Target, FMN reductase [NAD(P)H]: MLHKVAIIMGSTRPNNICTHIAKWVKQTIESSNKIELSIINLADWNLPFLDEPGIAAVHPYEQEHTKAWSQRILSEDGFIFITPQYNWGYPAPLKNAIDYLYKEWNDKNAIIITYGGHGGNKVAGQLKQVLEGGCKMKIMDKMPGITLSHELIKDQIRTDLDKHFQPYTQDIQQAAEQLIAALNTK

Starting design, a 70-residue minibinder: DYEEFEYQVSETIVAVIQYKAEDNGFVYFFIKRVTEDGTSFLDGMARKGLDLEEAKKLALKKIKEFIADQ

Modelled complex:
């Protein structure tokens, strides 16, 4: 009945803006669509630097944290990745979480949302290549990029955040329409 | 192999703690929605190095945060 989608936050830094974007995205999509979104903070999943001795594509998982993470990913119909641009790429915790698994990602539909001083224009393509090429995911063509103002980045202002995100509402809703359409196909 | 504890958050929402003492105190916690249409995963965490009492305390904190965010 309802599609189940997880928002994966790419940043685990204290006081990150990613959490605020994730909550706003969840509210924005759920207000106009019959879809159930949950938010994943990677810090909650106790993933050390990858410690599986085998290759995820071919070997059974040995670590309890890997099995738990696998079950969390298998529980969802689709994904929304929200990531900052760190040094032209995405944060290390996100890469680590992706690398723990393989088949759990296969053929899953996802949205990539990026943010930063230039809307995450470098990281969006890099993450897409990883998820489509490496993980065999299906990434929606609409990939919103949220440009953060000087207030949010340099002055670290955290008041009235929804006003800063509101101009991207249509971009978010367009991406959500693509994801839901893809989830509705067999 | 593990102990399981449930806490009824609401009519359709249940929090579950799975605890394994022999795996260095491994905790798997999740909140699910259960309806006639199926089960949804709403929130969760995994942690090592906790005794059972610490695990329950952390789970209650996560439940409180989940409720506040609704």
């Amino acid at each position: 009945m309802l599609h189940k989608v997880a928002i994966i936050m790419g940043s685990t830094r204290p006081n990150n803006i990613c959490t605020h974007i994730a909550k706003w995205v969840k509210q924005t999509i759920e207000s106009s669509n019959k879809i159930e979104l949950s938010i994943i903070n990677l810090a909650d999943w106790n993933l050390p630097f990858l410690d599986e001795p085998g290759i995820a594509a071919v070997h059974p998982y040995e670590q309890e944290h890997t099995k738990a993470w696998s079950q969390r990913i298998l529980s969802e119909d689709g994904f929304i990745f929200i990531t900052p641009q760190y040094n032209w790429g995405y944060p290390a915790p996100l890469k680590n979480a992706i690398d723990y698994l393989y088949k759990e990602w296969n053929d899953k539909n996802a949205i990539i949302i990026t943010y930063g001083g230039h809307g995450g224009n470098k990281v969006a393509g890099q993450l897409k290549q990883v998820l489509e090429g490496g993980c065999k995911m299906k990434i929606m063509d609409k990939m919103p990029g949220i440009t953060l103002s000087h207030e949010l980045i340099k002055d670290q202002i955290r008041t009235d955040l929804d006003k800063h995100f509101q101009p991207y509402t249509q971009d978010i809703q367009q991406a959500a329409e693509q994801l839901i359409a893809a989830l509705n196909t067999k | 192999d593990y102990e399981e504890f449930e806490y009824q958050v609401s009519e359709t929402i249940v929090a579950v703690i799975q605890y394994k003492a022999e795996d260095n105190g491994f905790v798997y916690f999740f909140i699910k929605r259960v309806t006639e249409d199926g089960t949804s995963f709403l929130d969760g965490m995994a942690r090592k190095g906790l005794d059972l009492e610490e695990a329950k305390k952390l789970a209650l904190k996560k439940i409180k945060e989940f409720i506040a965010d609704q």

The site on the target centered on a helical patch formed by Asp44, Trp45, Glu64, His65, Ala68, Gln71, Arg72 and Ser75, with Lys4, Glu36 and Ser38 on adjoining strands. The binder met this surface mainly with its third and fourth strands. All structures and effects described here came from computation, and none was measured. Each mutant was made from, and compared with, the best design so far, called the working design.

## Ala46→Asn

Binder Ala46, in the fourth strand, lay against target Trp45 and shared a backbone-to-backbone hydrogen bond with target Asp44. The asparagine mutant was a poorer predicted binder and could not be placed reliably on the target. A polar amide was probably ill suited to lie against the indole ring.

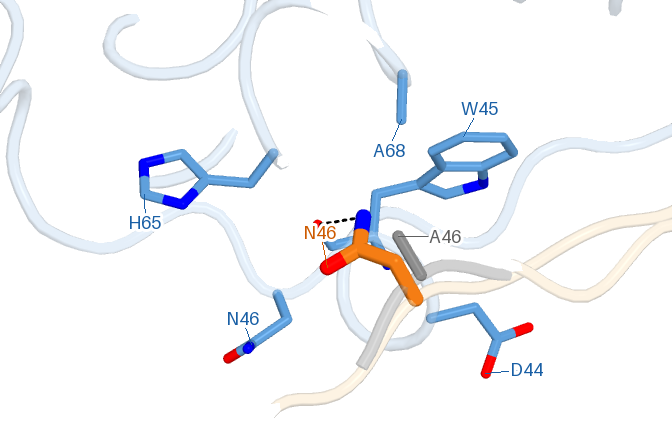
Ala46→Asn, with the old side chain in gray, the new one in orange, and target Asp44, Trp45, Asn46, His65 and Ala68 in blue. The close-ups each come from a single predicted structure, whose polar contacts are dashed; only those that persist from model to model count as bonds in the text.

## Val34→Ile + Asp37→Glu

Val34, in the binder's third strand, had no lasting target contact, and loop residue Asp37 only grazed target Met1. Predicted binding was essentially unchanged, and the pair was not kept. Ile34 likewise found no partner, while the longer Glu37 rested on Met1 to no evident benefit.

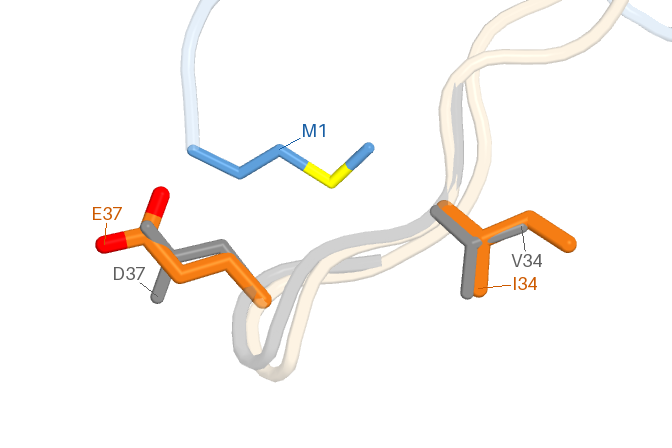
Val34→Ile + Asp37→Glu, with target Met1.

## Asp69→Glu

Asp69, in the binder's helix, made marginal contact with target Lys23. Lengthening it was predicted neither to stabilize nor to destabilize the complex, so the working design stood. Glu69 formed a salt bridge with Lys23, and binder Arg47 gained hydrogen bonds to the target backbone at Ala43 and Asp44. Such polar contacts may gain little where water competes for them.

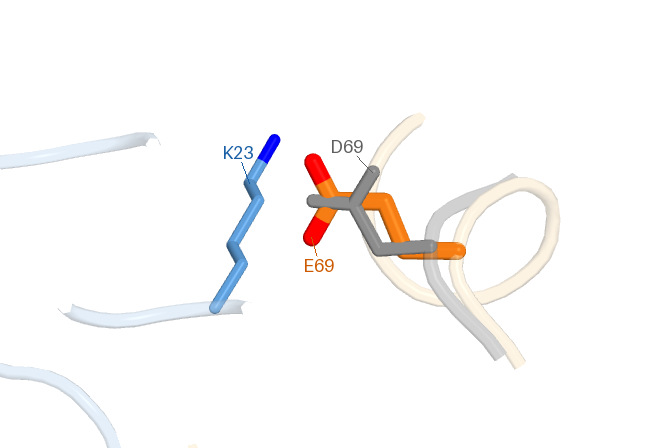
Asp69→Glu, with target Lys23.

## Phe41→Gln + Leu42→Tyr

In the binder's fourth strand, Phe41 packed against target Trp45, Arg72 and Ser75, while Leu42 brushed target Glu36 and Ser38. The double replacement was predicted to diminish binding sharply, and no credible binding mode remained. Loss of nonpolar surface at position 41 was a plausible cause, though the bulk of Tyr42 may also have mattered.

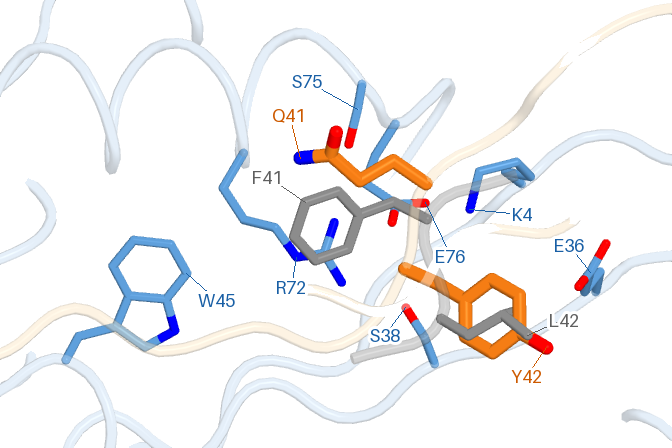
Phe41→Gln + Leu42→Tyr, with target Glu36, Ser38, Trp45, Arg72 and Ser75.

## Phe41→Ile

Here the binder ring that touched target Trp45, Arg72 and Ser75 gave way to a branched aliphatic group. The mutant was a better predicted binder and became the working design. Ile41 lay against Arg72 and made a backbone hydrogen bond to target Ser38, while binder Phe26 reached target Ala68. A smaller side chain that stayed nonpolar may have let the sheet settle more closely.

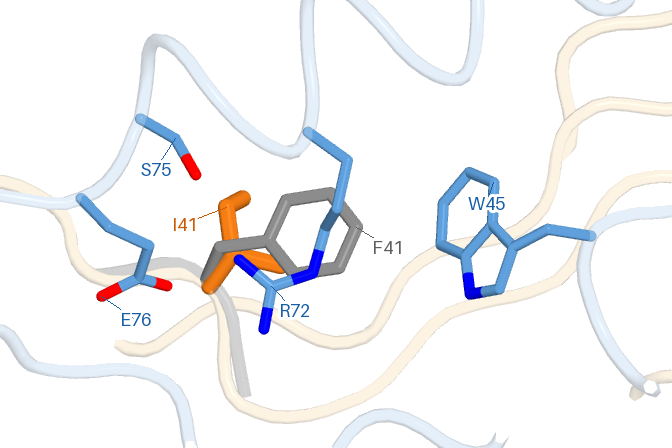
Phe41→Ile, with target Trp45, Arg72, Ser75 and Glu76.

## Thr39→Tyr

Thr39, in the binder's fourth strand, made a backbone hydrogen bond to target Lys4. Tyrosine left predicted binding about level and was not adopted. The bond persisted, as might be expected of a main-chain interaction.

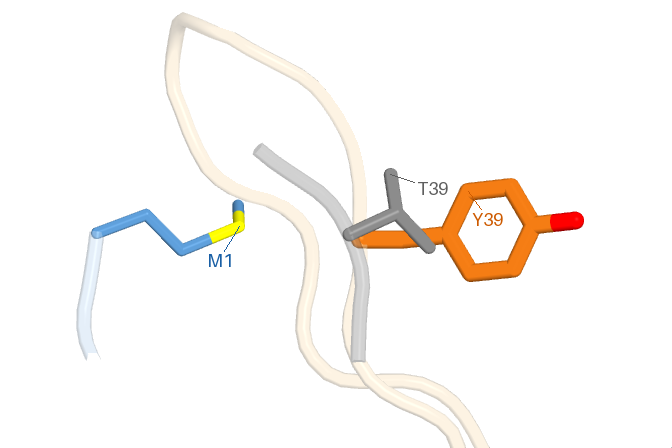
Thr39→Tyr, with target Met1.

## Arg33→Tyr + Ile41→Lys

Binder Arg33, in the third strand, formed a salt bridge with target Glu36, and Ile41 engaged target Ser38 and Arg72. Replacing both was predicted to destabilize the complex severely, leaving the binder's position uncertain. The mutant removed an ion pair and would have put a positive charge beside Arg72, and either change could have been responsible.

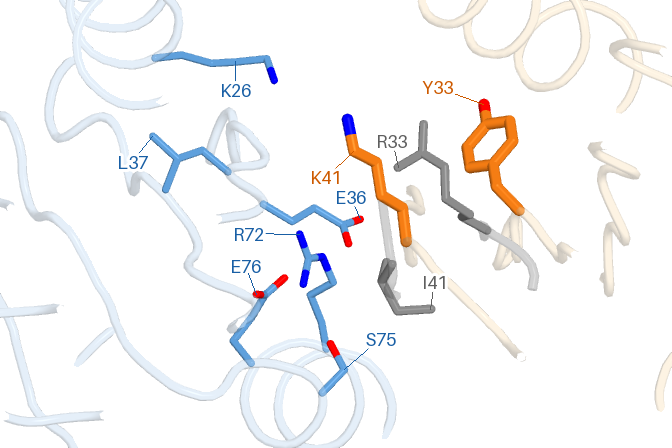
Arg33→Tyr + Ile41→Lys, with target Lys26, Glu36, Leu37, Arg72, Ser75 and Glu76.

## Ala46→Trp + Asp69→Trp

Binder Ala46 contacted target Asp44 and Trp45, and in the working design Asp69 now formed a salt bridge with target Lys23. The two tryptophans gave a poorer predicted binder.

Trp46 kept the contacts of alanine and spread onto target Glu64, His65 and Ala68, while binder Phe26 lost its hold on the last two. Trp69 exchanged the salt bridge for packing against target Thr19, Lys23 and Ile39. The added surface apparently did not repay the displacement of Phe26, the lost ion pair, or both.

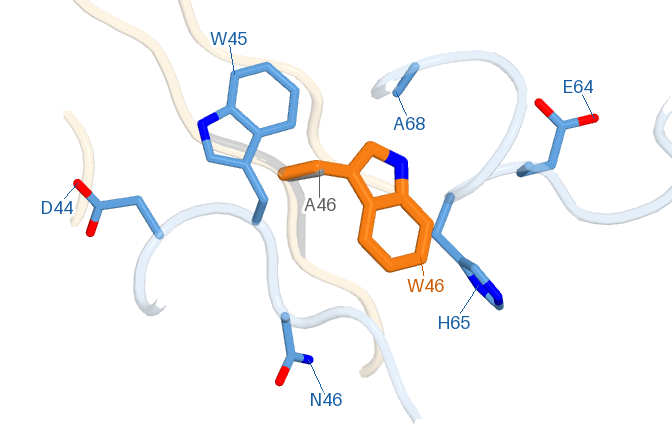
Ala46→Trp, with target Asp44, Trp45, Asn46, Glu64, His65 and Ala68.

## Phe29→Leu

Phe29, in the binder's third strand, had no consistent contact with the target. Its replacement was neutral for predicted binding and was not taken up. Leu29 merely skimmed target Trp45, probably too lightly to matter.

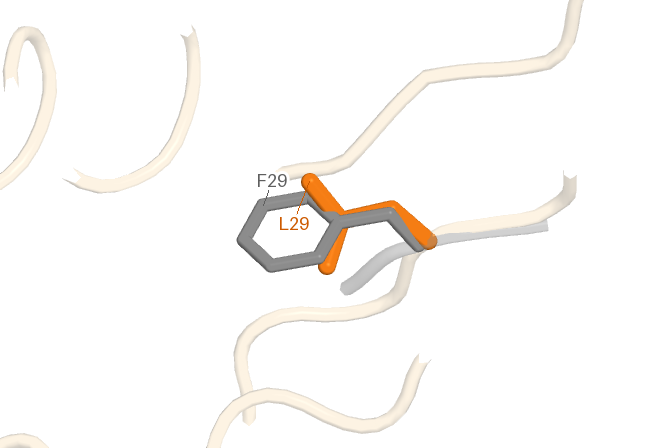
Phe29→Leu, with no target residue near enough to draw.

## Asp51→Thr

The binder's Asp51 sat in a loop without a regular partner on the target. The threonine mutant was an equivalent predicted binder, and the working design was retained. Thr51 also stayed clear of the target, which likely explained the indifference.

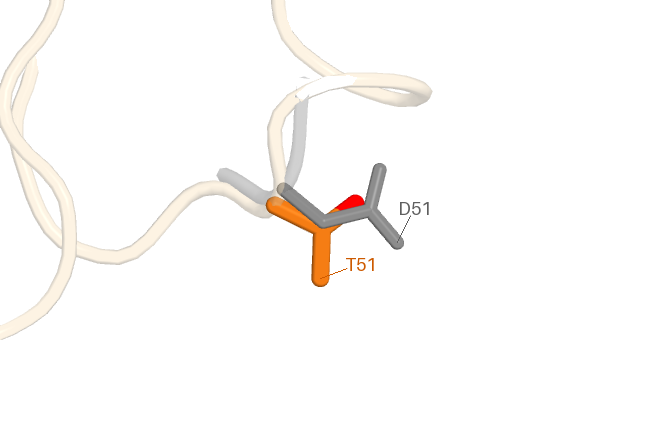
Binder Asp51→Thr, with no target residue within drawing range.

## Phe26→Tyr + Arg47→Tyr

From the binder's third strand, Phe26 covered target Glu64, His65 and Ala68. From the fourth, Arg47 held target Asp44 by a salt bridge and a hydrogen bond to its backbone. The paired tyrosines were predicted to diminish binding greatly, and no dependable complex emerged. Burying a hydroxyl at position 26, losing the charge at 47, or both may have been costly.

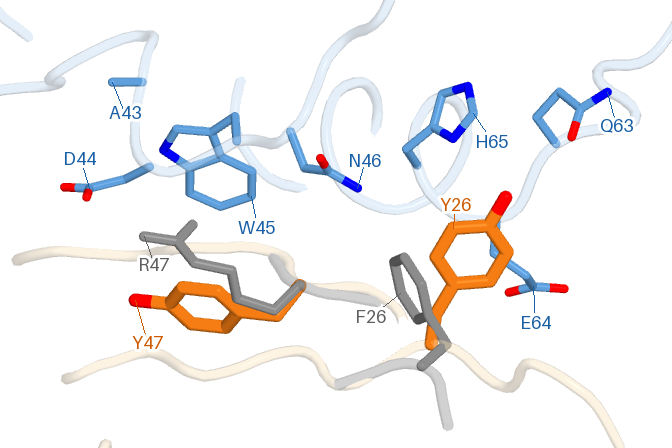
Phe26→Tyr + Arg47→Tyr laid onto the working design's pose, with target Ala43, Asp44, Trp45, Glu64 and His65.

## Tyr28→Leu + Ala46→Asn

Tyr28, in the binder's third strand, rested on target Trp45 and Ala68, while Ala46 met target Asp44 and Trp45. This mutant was a far poorer predicted binder, with no well-defined orientation on the target. Asparagine at 46 had already been unfavorable alone and probably contributed, but the share of Leu28 could not be separated.

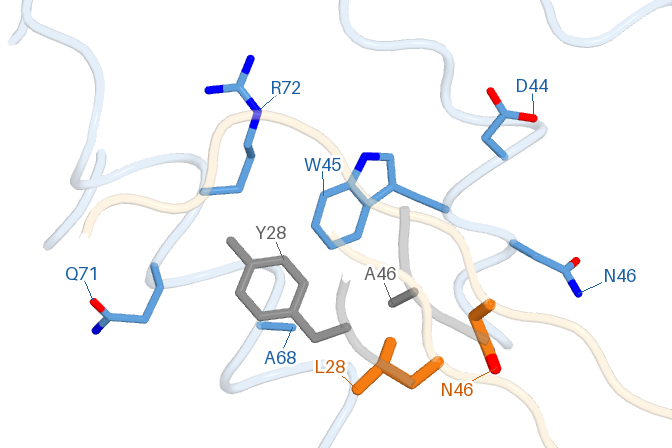
Tyr28→Leu + Ala46→Asn, with target Asp44, Trp45, Asn46, Ala68, Gln71 and Arg72.

## Phe26→Leu + Asp37→Ser

Binder Phe26 lay across target Glu64, His65 and Ala68, whereas Asp37 scarcely reached target Met1. Together the replacements were predicted to destabilize the complex strongly, and new contacts could not be assigned. The more extensive contacts of Phe26 made its loss the likelier cause, although it was never replaced alone.

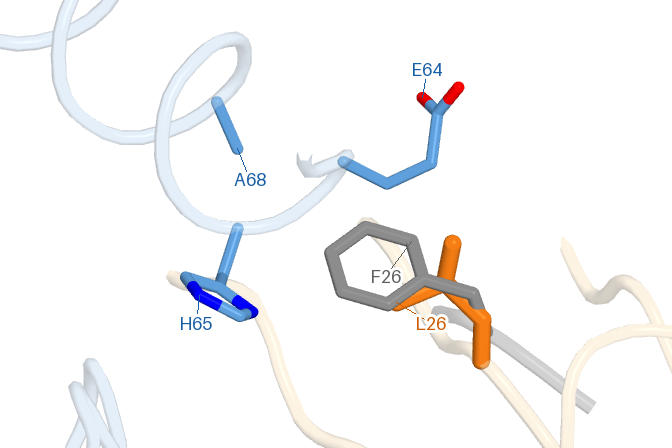
Phe26→Leu, with target Glu64, His65 and Ala68.

## Met45→Asn

Met45, in the binder's fourth strand, leaned on target Asp44. This single replacement produced a much poorer predicted binder that found no convincing fit. The short, polar asparagine probably could not reproduce the packing, and its low strand propensity may have disturbed the neighboring backbone bond from binder Ala46.

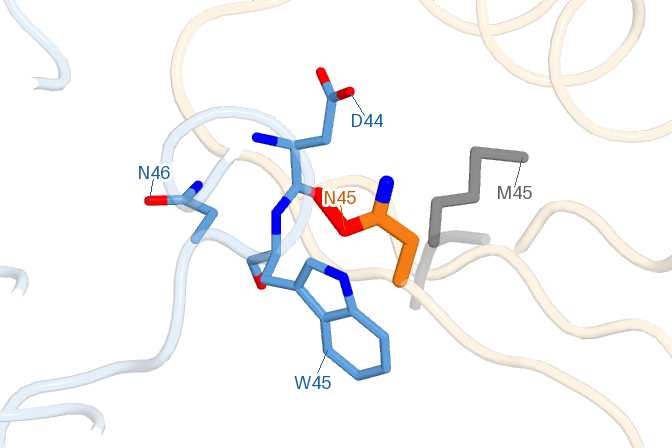
Met45→Asn, with target Asp44, Trp45 and Asn46.

## Asp23→Ser + Asp37→Glu

In the binder's loops, Asp23 pressed against the similarly charged target Glu64, and Asp37 lightly touched target Met1. The pair was predicted to boost binding, and both replacements entered the working design. Ser23 kept only faint contact with Glu64, while Glu37 packed against Met1. Because Glu37 had brought no gain alongside Ile34, relief of charge repulsion was the more likely explanation, though Ser23 was not tested alone.

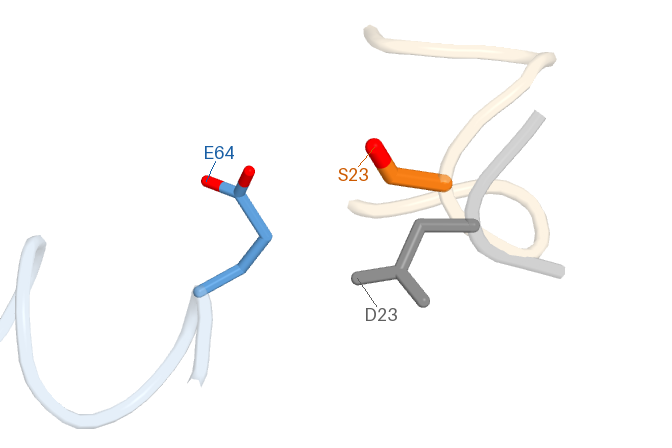
Asp23→Ser, with target Glu64.

## Leu42→Thr + Arg47→Ser

In the fourth strand of the new working design, Leu42 lay against target Glu36, and Arg47 just reached target Asn46. Predicted binding was heavily diminished in the mutant, which had no trustworthy placement. These modest contacts did not explain so large a loss.

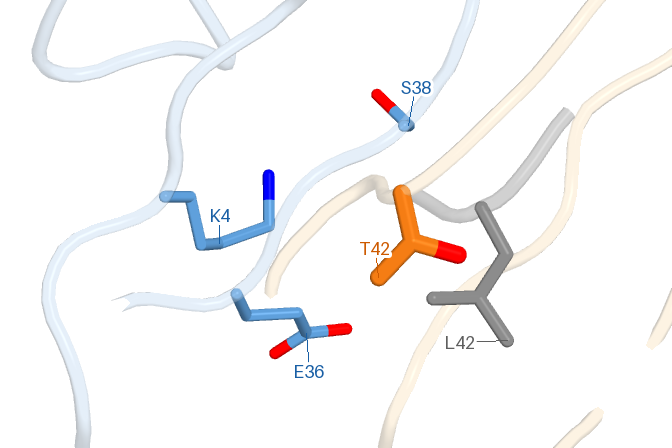
Leu42→Thr, with target Lys4, Glu36 and Ser38.

## Tyr28→Ala + Phe29→Leu

Binder Tyr28 occupied the surface of target Trp45 and Ala68, while Phe29 had no persistent target contact. The replacements were predicted to stabilize the complex greatly, and both were kept.

Ala28 hardly touched Ala68, and binder Leu42 lost its packing against target Glu36, but binder Phe30 now settled onto target Trp45, Ala68 and Gln71. Residues two apart in a strand point the same way, so trimming Tyr28 probably made room for the Phe30 ring. Phe29→Leu had been neutral alone in an earlier working design, which pointed to Ala28 as the main contributor.

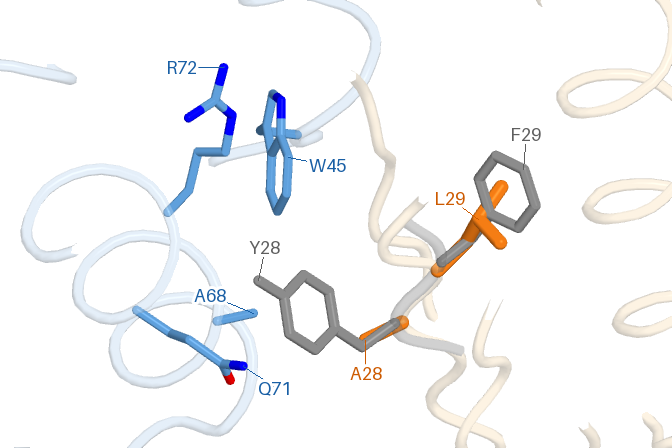
Tyr28→Ala + Phe29→Leu, with target Trp45, Ala68, Gln71 and Arg72.

## The resulting interface

This last mutant was the best design overall and a far better predicted binder than the start. It carried Asp23→Ser + Tyr28→Ala + Phe29→Leu + Asp37→Glu + Phe41→Ile.

Final design: DYEEFEYQVSETIVAVIQYKAESNGFVALFIKRVTEEGTSILDGMARKGLDLEEAKKLALKKIKEFIADQ

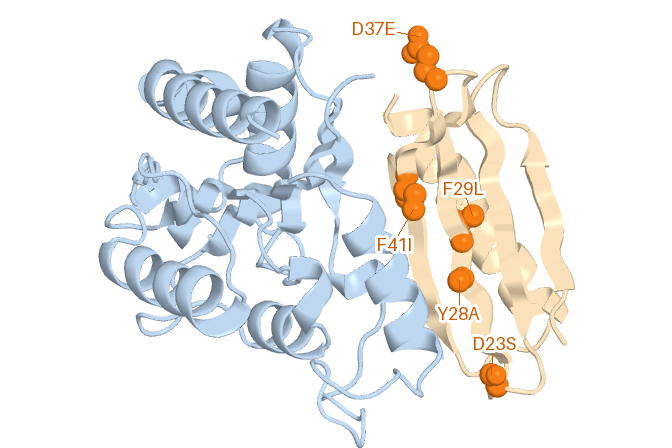
The final complex, with the target in pale blue, the binder in pale orange, and side chains that differ from the start as orange spheres.

The predictions favored a binder sheet with well-fitted nonpolar groups over the target's helices: Phe30 on Trp45, Ala68, Gln71 and Arg72, Phe26 on Glu64 and His65, and Ile41 on Arg72 and Ser75. They favored alanine at binder positions 28 and 46, apparently leaving room for those rings, and methionine at 45, next to the backbone bond between Ala46 and target Asp44. Around this center, the best design retained Leu42 and Arg47, hydrogen bonds from Thr39 and Ser40 to target Lys4 and Glu36, and salt bridges from Lys20, Arg33 and Lys62 to target Glu64, Glu36 and Asp44, respectively.

The predictions disfavored asparagine at binder position 45 or 46. Less certainly, since the evidence came from paired replacements, they argued against a polar or charged residue at 41, a bulky one at 46, the loss of Phe26, and an acidic side chain facing target Glu64. Extra contacts at the rim offered little predicted gain compared with a better fit at the center.